Interviewer: The binder covers a surface of loops and strands on a cyclic phosphodiesterase-like protein from Cucurbita.

The target sequence is: MANPNSAPIEPCEGELYSVWALPPEDVATKIISLMSSLRSEFGGPEFEPHITVVGAIRLTPQDALNKFRSACEGVKAYQATVDQVSIGTTFYQCVFLLIHPTTEVVQISSHCCGHFGCNNSTPYMPHLSLLYANISDEMKKRAKEIADKLNEAVNGLKVPLTRLALYKTDTGDETLKSWEKIAEHDLPSS

The starting minibinder, 66 residues long, is: SEEEYLDSLLEELLKRMGLASPNPVIKRYFYEFVRENIDDVAKITFEEFARAYEAFKEENPQLFMP

Modelled complex:
């Protein structure tokens, strides 16, 4: 028999949502080609090229939408500057473009995180993942070499960011089948 | 040197995890975390270092997002 005066002890309600910065479609198509080349050799799921601006937060759908709309206010199109192709230690940080944490990139993430009630937006490692996989360190180094060869000079490459998107991103689902774009906002030019 | 000692501990930790190369950004933030939270870094034990790594990950989930 439930106690009518006690709050239920539940996991947080809702789904996991992230906010992503996206390049324009023509740039995204080029990045997708690189990602497809890596995926054909190393496996892993297909996903949209993006830079995570707000990491996964459990929210109700309406709360996520309200916060996303609020976070988009005042944000202008901006640029990410690539440092290098890097490898990481986790499925979601396997092979990626490491992005310079310029003042603008950091401040846009901090701004959006504030609208989502996040107080720990820093330290921040902005990156654009090319491959999600559980593969050996040797295979990650091979994938990095391939990515380096497919891009003649990635250091200093500018990636325009012209859209923000709200995504459902259940990070427990490594197949990504449950991942879904919920909303998108075009960023006006500066 | 202290940096060389920390590098040897990190290499051993990553080998136990099946990994050989750290992300340079994560490495830098982790070493800053160690220096801020450990009184005598030159004498840190491997067990203390490994616990510090787990605490670092727990306190900085934003560094490990997709």
């Amino acid at each position: 028999m439930a106690n009518p005066n006690s709050a239920p002890i539940e996991p947080c309600e809702g789904e996991l949502y992230s906010v992503w910065a996206l390049p324009p479609e023509d740039v995204a198509t080029k990045i997708i080609s690189l990602m497809s080349s890596l995926r054909s050799e190393f496996g892993g799921p297909e996903f949209e090229p993006h830079i995570t601006v707000v990491g996964a937060i459990r929210l109700t759908p309406q709360d996520a939408l309200n916060k996303f709309r609020s976070a988009c206010e005042g944000v202008k199109a901006y640029q990410a500057t690539v440092d290098q192709v890097s490898i990481g230690t986790t499925f979601y940080q396997c092979v990626f473009l490491l992005i310079h944490p310029t003042t603008e990139v950091v401040q846009i993430s901090s701004h959006c995180c504030g609208h989502f009630g996040c107080n720990n937006s820093t330290p921040y490692m902005p990156h654009l993942s090319l491959l999600y996989a559980n593969i050996s360190d040797e295979m990650k180094k091979r994938a990095k070499e391939i990515a380096d060869k497919l891009n003649e000079a990635v250091n200093g490459l500018k990636v325009p960011l012209t859209r923000l998107a709200l995504y459902k991103t259940d990070t427990g689902d490594e197949t990504l089948k449950s991942w879904e774009k919920i909303a998108e906002h075009d960023l006006p030019s500066s | 040197s202290e940096e060389e000692y920390l590098d040897s501990l990190l290499e051993e930790l990553l080998k136990r995890m099946g990994l050989a190369s750290p992300n340079p950004v994560i490495k830098r933030y982790f070493y800053e975390f160690v220096r801020e939270n450990i009184d005598d870094v030159a004498k840190i034990t491997f067990e203390e270092f490994a616990r510090a790594y787990e605490a670092f990950k727990e306190e900085n989930p934003q560094l490990f997002m997709p």

How do they meet?

Designer: Every structure and binding outcome here is computed, not measured. Binder helix 2 lays V25, I26 and Y29 against a patch of target L98, P123 and M125, and binder L19 rests on target T89. The binder's tail runs along target residues 122 to 125, hydrogen bonds to Q93, and ends with P66 against target Y92, T171 and W179.

Interviewer: What do A20S, in the binder's loop after helix 1, and V25P, in helix 2, do?

Designer: They are expected to enhance affinity, and this mutant becomes the parent sequence. A20 only grazes target D137 and K141, whereas serine's hydroxyl hydrogen bonds to D137. P25 keeps valine's contacts with target L98 and M125, and proline often suits a helix's first turn. Either mutation could be responsible.

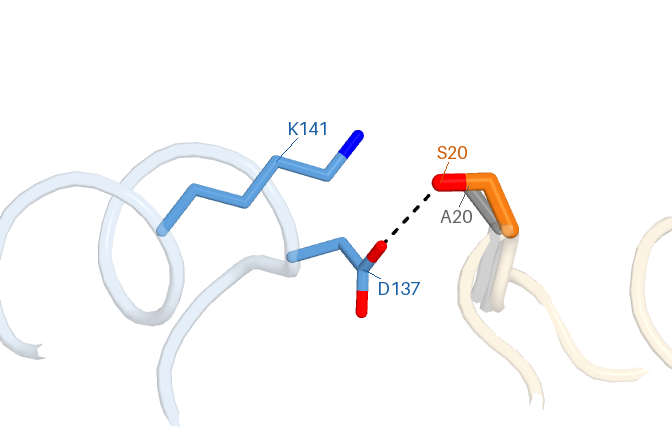
A20S beside target D137 and K141, with the old side chain gray, the new one orange and target residues blue. In every panel, a dashed line is a polar contact in that particular model; the discussion ignores those that don't recur across predictions.

Interviewer: What about L19Y in that loop, with F64D in the tail?

Designer: Predicted affinity decreases sharply, so the parent stays. L19 lies against target T89, and F64 just brushes Q93. The mutant has no reliable pose, so its contacts are unknown. Tyrosine may be too bulky, or aspartate may remove hydrophobic support from the tail.

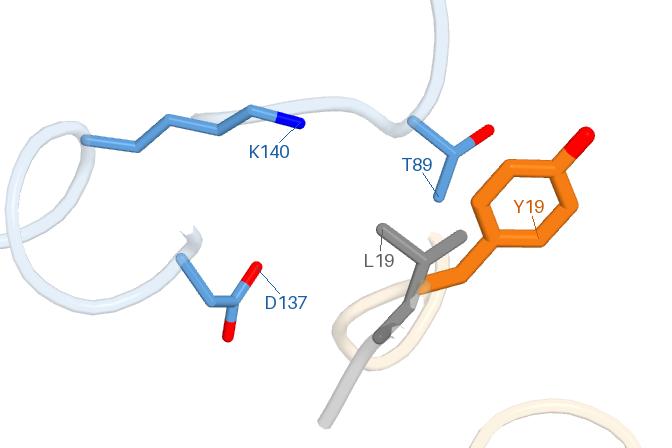
L19Y, overlaid on the earlier design's pose, near target T89, D137 and K140.

Interviewer: And P24E with Y29F, both in helix 2?

Designer: This mutant is predicted to bind more tightly and is the new parent. Position 24 has no lasting target contact either way, and F29 sits on target P123 as tyrosine does. Aromatic rings pack well against proline without needing a hydroxyl, but the unchanged contacts don't explain the gain.

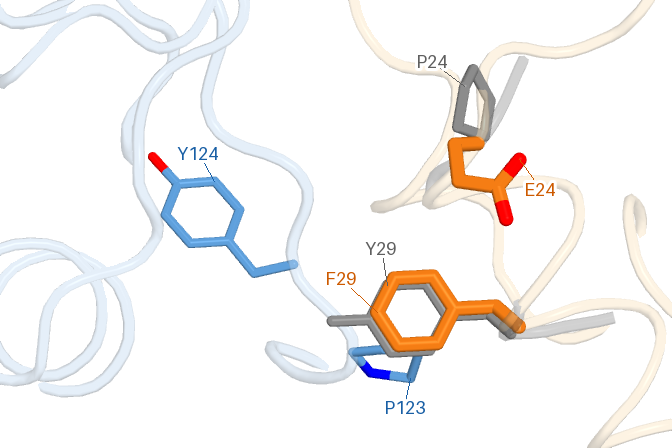
Y29F and P24E, with target P123 and Y124.

Interviewer: How do the tail mutations L63V and P66L fare?

Designer: They are expected to reduce affinity greatly, and both are dropped. In the parent, L63 packs against target P123 and Y124, while P66 nestles against Y92, T171 and W179 and makes backbone hydrogen bonds to T52 and H127. The mutant cannot be placed with confidence. Both replacements are hydrophobic, which suggests that shape matters here.

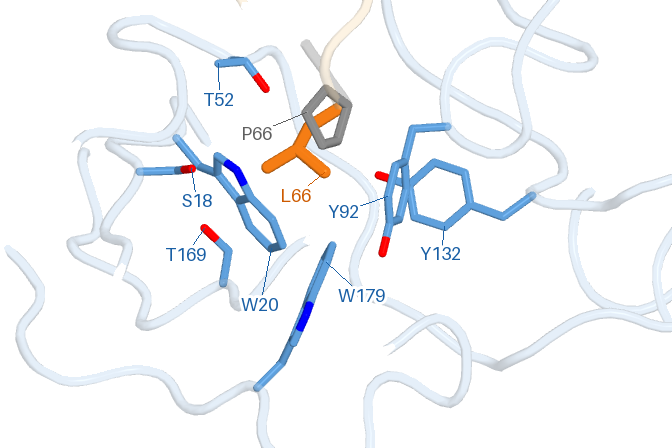
P66L among target S18, W20, T52, Y92, Y132, T169 and W179.

Interviewer: What happens with F29V in helix 2 and F64M in the tail?

Designer: The mutant is predicted to bind far more weakly and is set aside. No dependable pose emerges. Valine may be too short to replace F29 on target P123. F64 hardly meets the target, so any cost of methionine might lie in the tail's own shape.

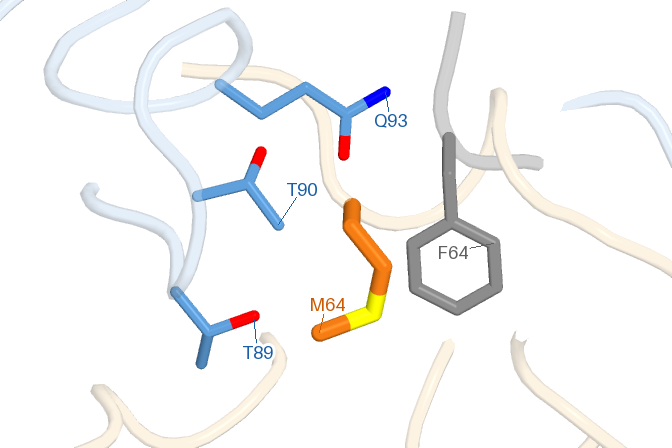
F64M, overlaid on the earlier design's pose, near target T89, T90 and Q93.

Interviewer: What about L63I and P66T in the tail?

Designer: Predicted affinity decreases steeply, leaving the parent in place. I63 keeps the backbone hydrogen bond to target Q93 but loses leucine's packing on P123 and Y124. T66 hydrogen bonds to target T52 and H127 and still touches Y92 and W179, though not T171.

The binder also shifts. Its L19 and S20 gain contacts along target residues 86 to 88, but S20 loses its bond to D137, and P25 leaves L98 and M125. The tail seems to help position the whole binder.

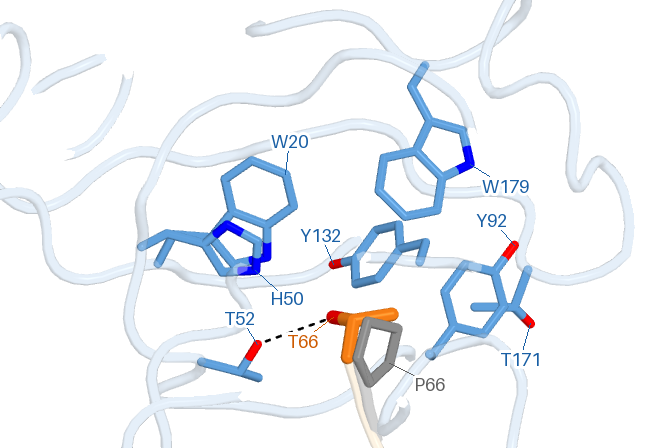
P66T among target W20, H50, T52, Y92, Y132, T171 and W179.

Interviewer: And P25T in helix 2, with P61M in the tail?

Designer: That pair is expected to reduce affinity and is not kept. T25 holds on to target M125 but loses L98, although binder L63 picks up M125. Position 61 has no consistent target contact before or after. A polar threonine may suit this greasy patch less well, but losing either proline could also loosen the backbone.

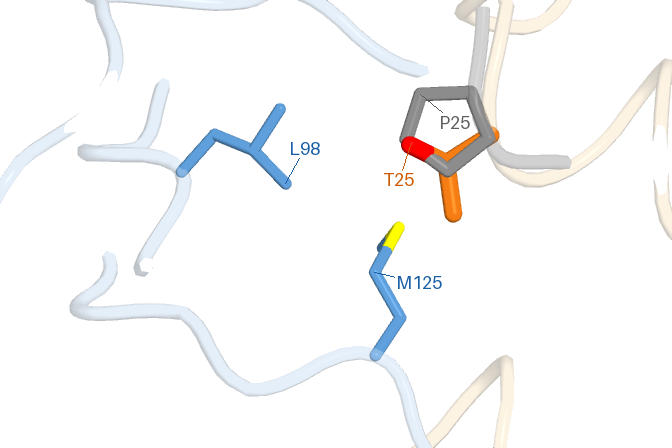
P25T beside target L98 and M125.

Interviewer: What comes of P25W together with the tail mutation M65Y?

Designer: Predicted affinity decreases greatly, so the parent stands. P25 fits against target L98 and M125. M65 lies along T52, G55 and Y124, its backbone bonded to Q93 and H127. The mutant's placement is uncertain, but a large, rigid ring could plausibly crowd either site.

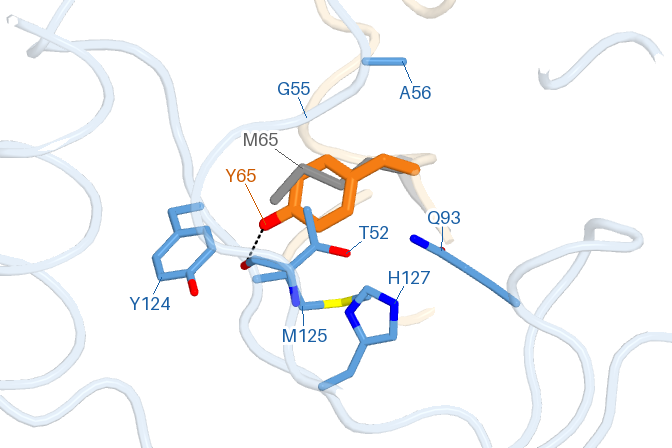
M65Y among target T52, G55, A56, Q93, Y124, M125 and H127.

Interviewer: How about E59Q in helix 3 and P61R in the tail?

Designer: Predicted affinity is essentially unchanged, and the parent is retained. Residue 59 only skims target N120 in both forms, and residue 61 stays free of regular contact. The added net positive charge apparently matters little at this edge.

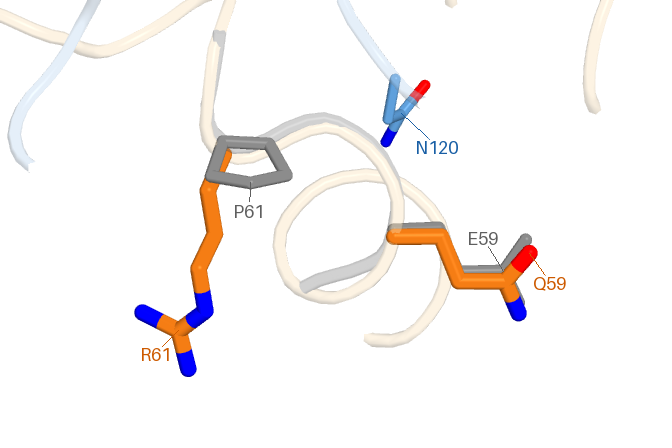
E59Q and P61R, with target N120.

Interviewer: What does I26L in helix 2 do alongside F64M?

Designer: The mutant is predicted to bind much more weakly and is discarded. I26 rests on target M125 in the parent, but no trustworthy pose shows what leucine does. F64M has now accompanied large losses with different partners, which casts suspicion on it without clearing I26L.

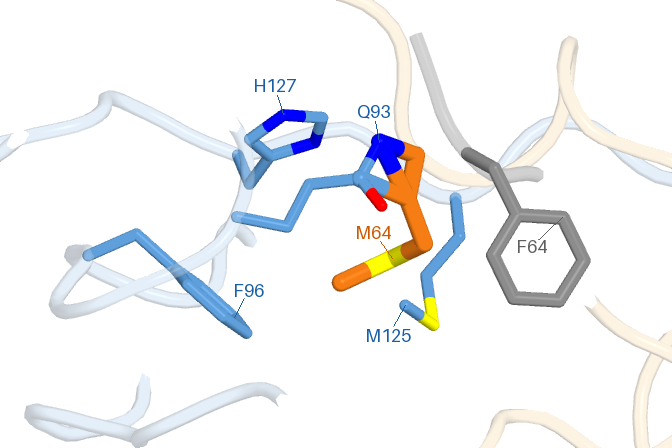
F64M, with target Q93, F96, M125 and H127.

Interviewer: And R16Q in helix 1, with N23P in the loop before helix 2?

Designer: Predicted affinity increases, and both carry forward. Residue 16 makes no persistent target contact in either form. N23 only brushes target S86, I87, F96 and M125, whereas P23 packs against G88, F96 and M125. Binder Q62 also gains contact with target N120. Proline's nonpolar ring probably suits that surface better than an amide and may stiffen the loop, though R16Q could contribute.

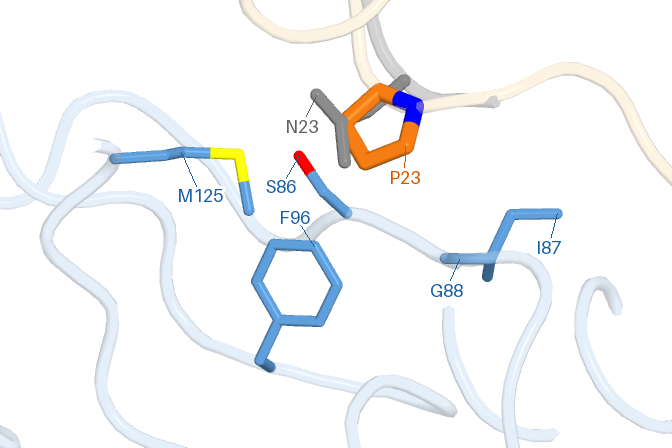
N23P beside target S86, I87, G88, F96 and M125.

Interviewer: What about S20Q and P23L in that loop?

Designer: They are expected to reduce affinity substantially, so neither stays. Q20 bonds to target D137 through its backbone instead of its side chain. L23 touches target T89, giving up proline's contacts with G88, F96 and M125. Binder S21 gains hydrogen bonds to D137, but binder E59 and Q62 lose contact with N120. The new bonds apparently cannot make up for the lost fit.

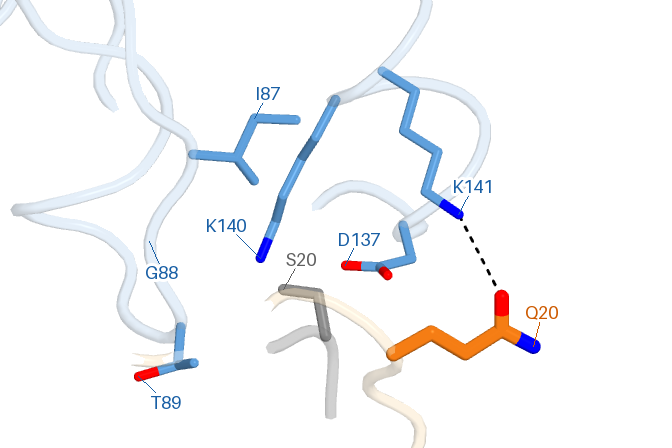
S20Q, with target I87, G88, T89, D137, K140 and K141.

Interviewer: How do P25A in helix 2 and P66D at the tail's end fare?

Designer: This mutant is predicted to bind far more weakly, and the parent remains. Its pose is unresolved. Alanine offers less surface to target L98 and M125, and aspartate would add charge where proline meets the rings of target Y92 and W179. Either could be costly.

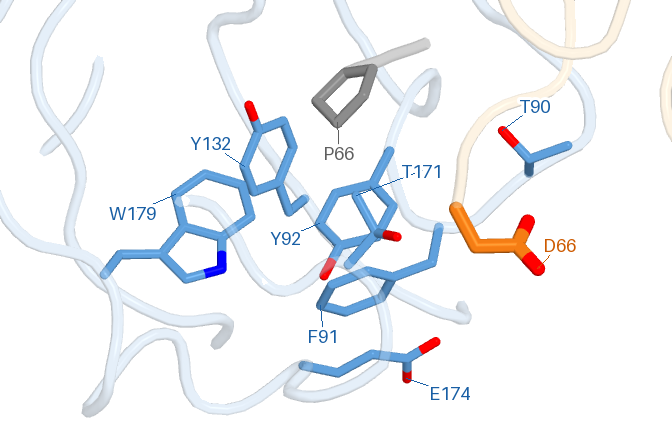
P66D, overlaid on the earlier design's pose, with target T90, F91, Y92, Y132, T171, E174 and W179.

Interviewer: And S20R in the loop, with M65H in the tail?

Designer: Predicted affinity decreases, so these are left behind. R20 touches target D137 without serine's hydrogen bond and brings its positive charge close to K141. H65 keeps the backbone bonds and the contact with target G55, but trades T52 and Y124 for A56. Binder N60 gains contact with target P123. Charge repulsion and lost methionine packing are both plausible causes.

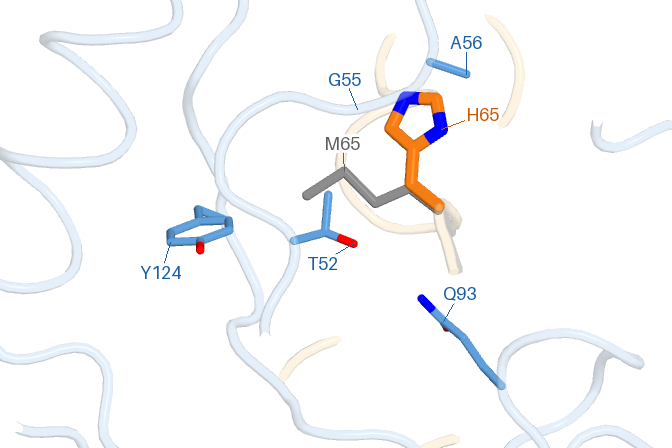
M65H among target T52, G55, A56, Q93 and Y124.

Interviewer: What do the loop mutations L19A and P22L bring?

Designer: They are expected to enhance affinity, giving a new parent. Both positions only graze target T89 before and after, with A19 also brushing D137. The clearer changes are nearby: binder M17 now packs on T89, and S20 adds a backbone hydrogen bond to D137 and a side-chain one to K141. S20's packing on D137 and binder E59's bond to target N120 are lost. The loop may be settling into better hydrogen-bonding geometry.

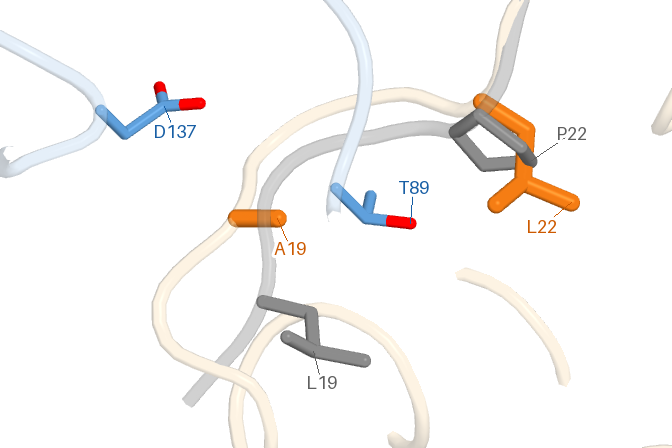
L19A and P22L, with target T89 and D137.

Interviewer: What about P25V and F33W, both in helix 2?

Designer: The mutant is predicted to bind more weakly and is not adopted. V25 touches target M125 but loses L98, while binder N60 and Q62 gain packing on P123. Neither side chain at 33 steadily meets the target. Valine reaches L98 in the starting design, so its fit seems to depend on context, and tryptophan might disturb the binder's own packing.

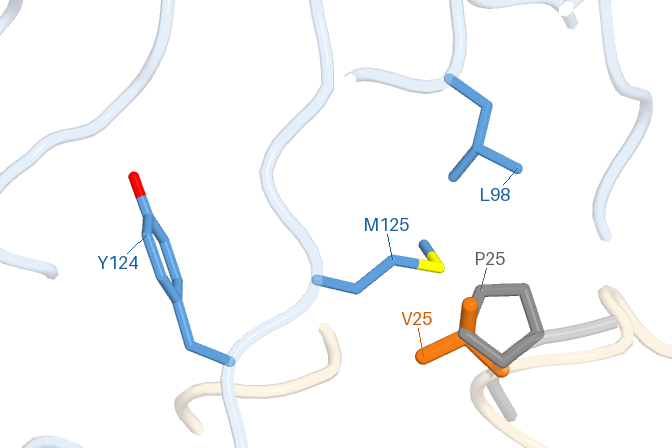
P25V beside target L98, Y124 and M125.

Interviewer: And L63Q with F64N in the tail?

Designer: Predicted affinity decreases markedly, and the parent holds. No convincing pose is found. Polar amides may be poor substitutes both for leucine against target P123 and Y124 and for whatever support F64 gives the tail.

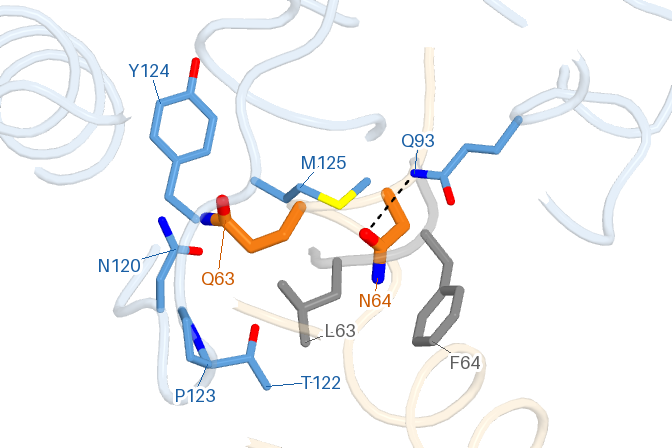
L63Q and F64N, with target Q93, N120, T122, P123, Y124 and M125.

Interviewer: Which design comes out best overall?

Designer: The one carrying R16Q, L19A, A20S, P22L, N23P, P24E, V25P and Y29F. It is predicted to bind far more tightly than the starting design, with a confidently modelled interface.

Its sequence is: SEEEYLDSLLEELLKQMGASSLPEPIKRFFYEFVRENIDDVAKITFEEFARAYEAFKEENPQLFMP

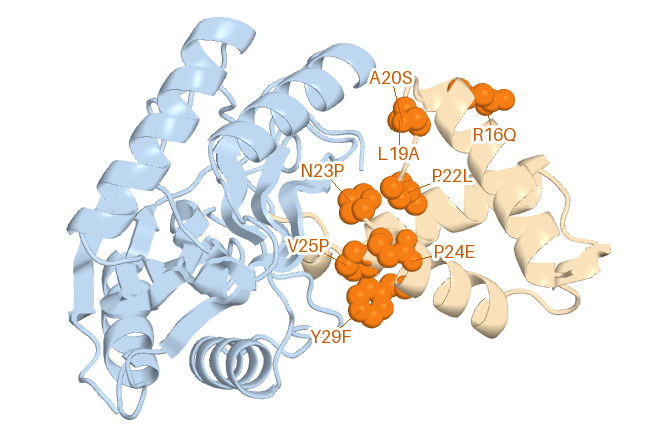
The whole final complex, with the target pale blue, the binder pale orange and side chains that differ from the start as orange spheres.

Interviewer: So what does this target want from a binder?

Designer: The mutations come in pairs, so individual preferences are inferences. The predictions favor a small hydrogen-bonding serine at binder position 20, facing target D137 and K141, with M17 on target T89. They favor compact nonpolar residues on the hydrophobic patch: binder P23 on target G88 and F96, P25 on L98 and M125, and I26 on M125. An aromatic ring at binder position 29 covers target P123.

They also favor leaving the tail's end intact. Binder Q62 bonds to the backbone of target T122 and P123, L63 and M65 pack around Y124, and P66 fits against Y92, T171 and W179. The tail's backbone bonds to target T52, Q93 and H127.

The predictions argue against long or positive side chains at binder position 20, against replacing the prolines at 23 and 25, and against altering positions 63 to 66. Every mutant changed in that stretch is predicted to bind more weakly, including those at F64, which has almost no contact with the target.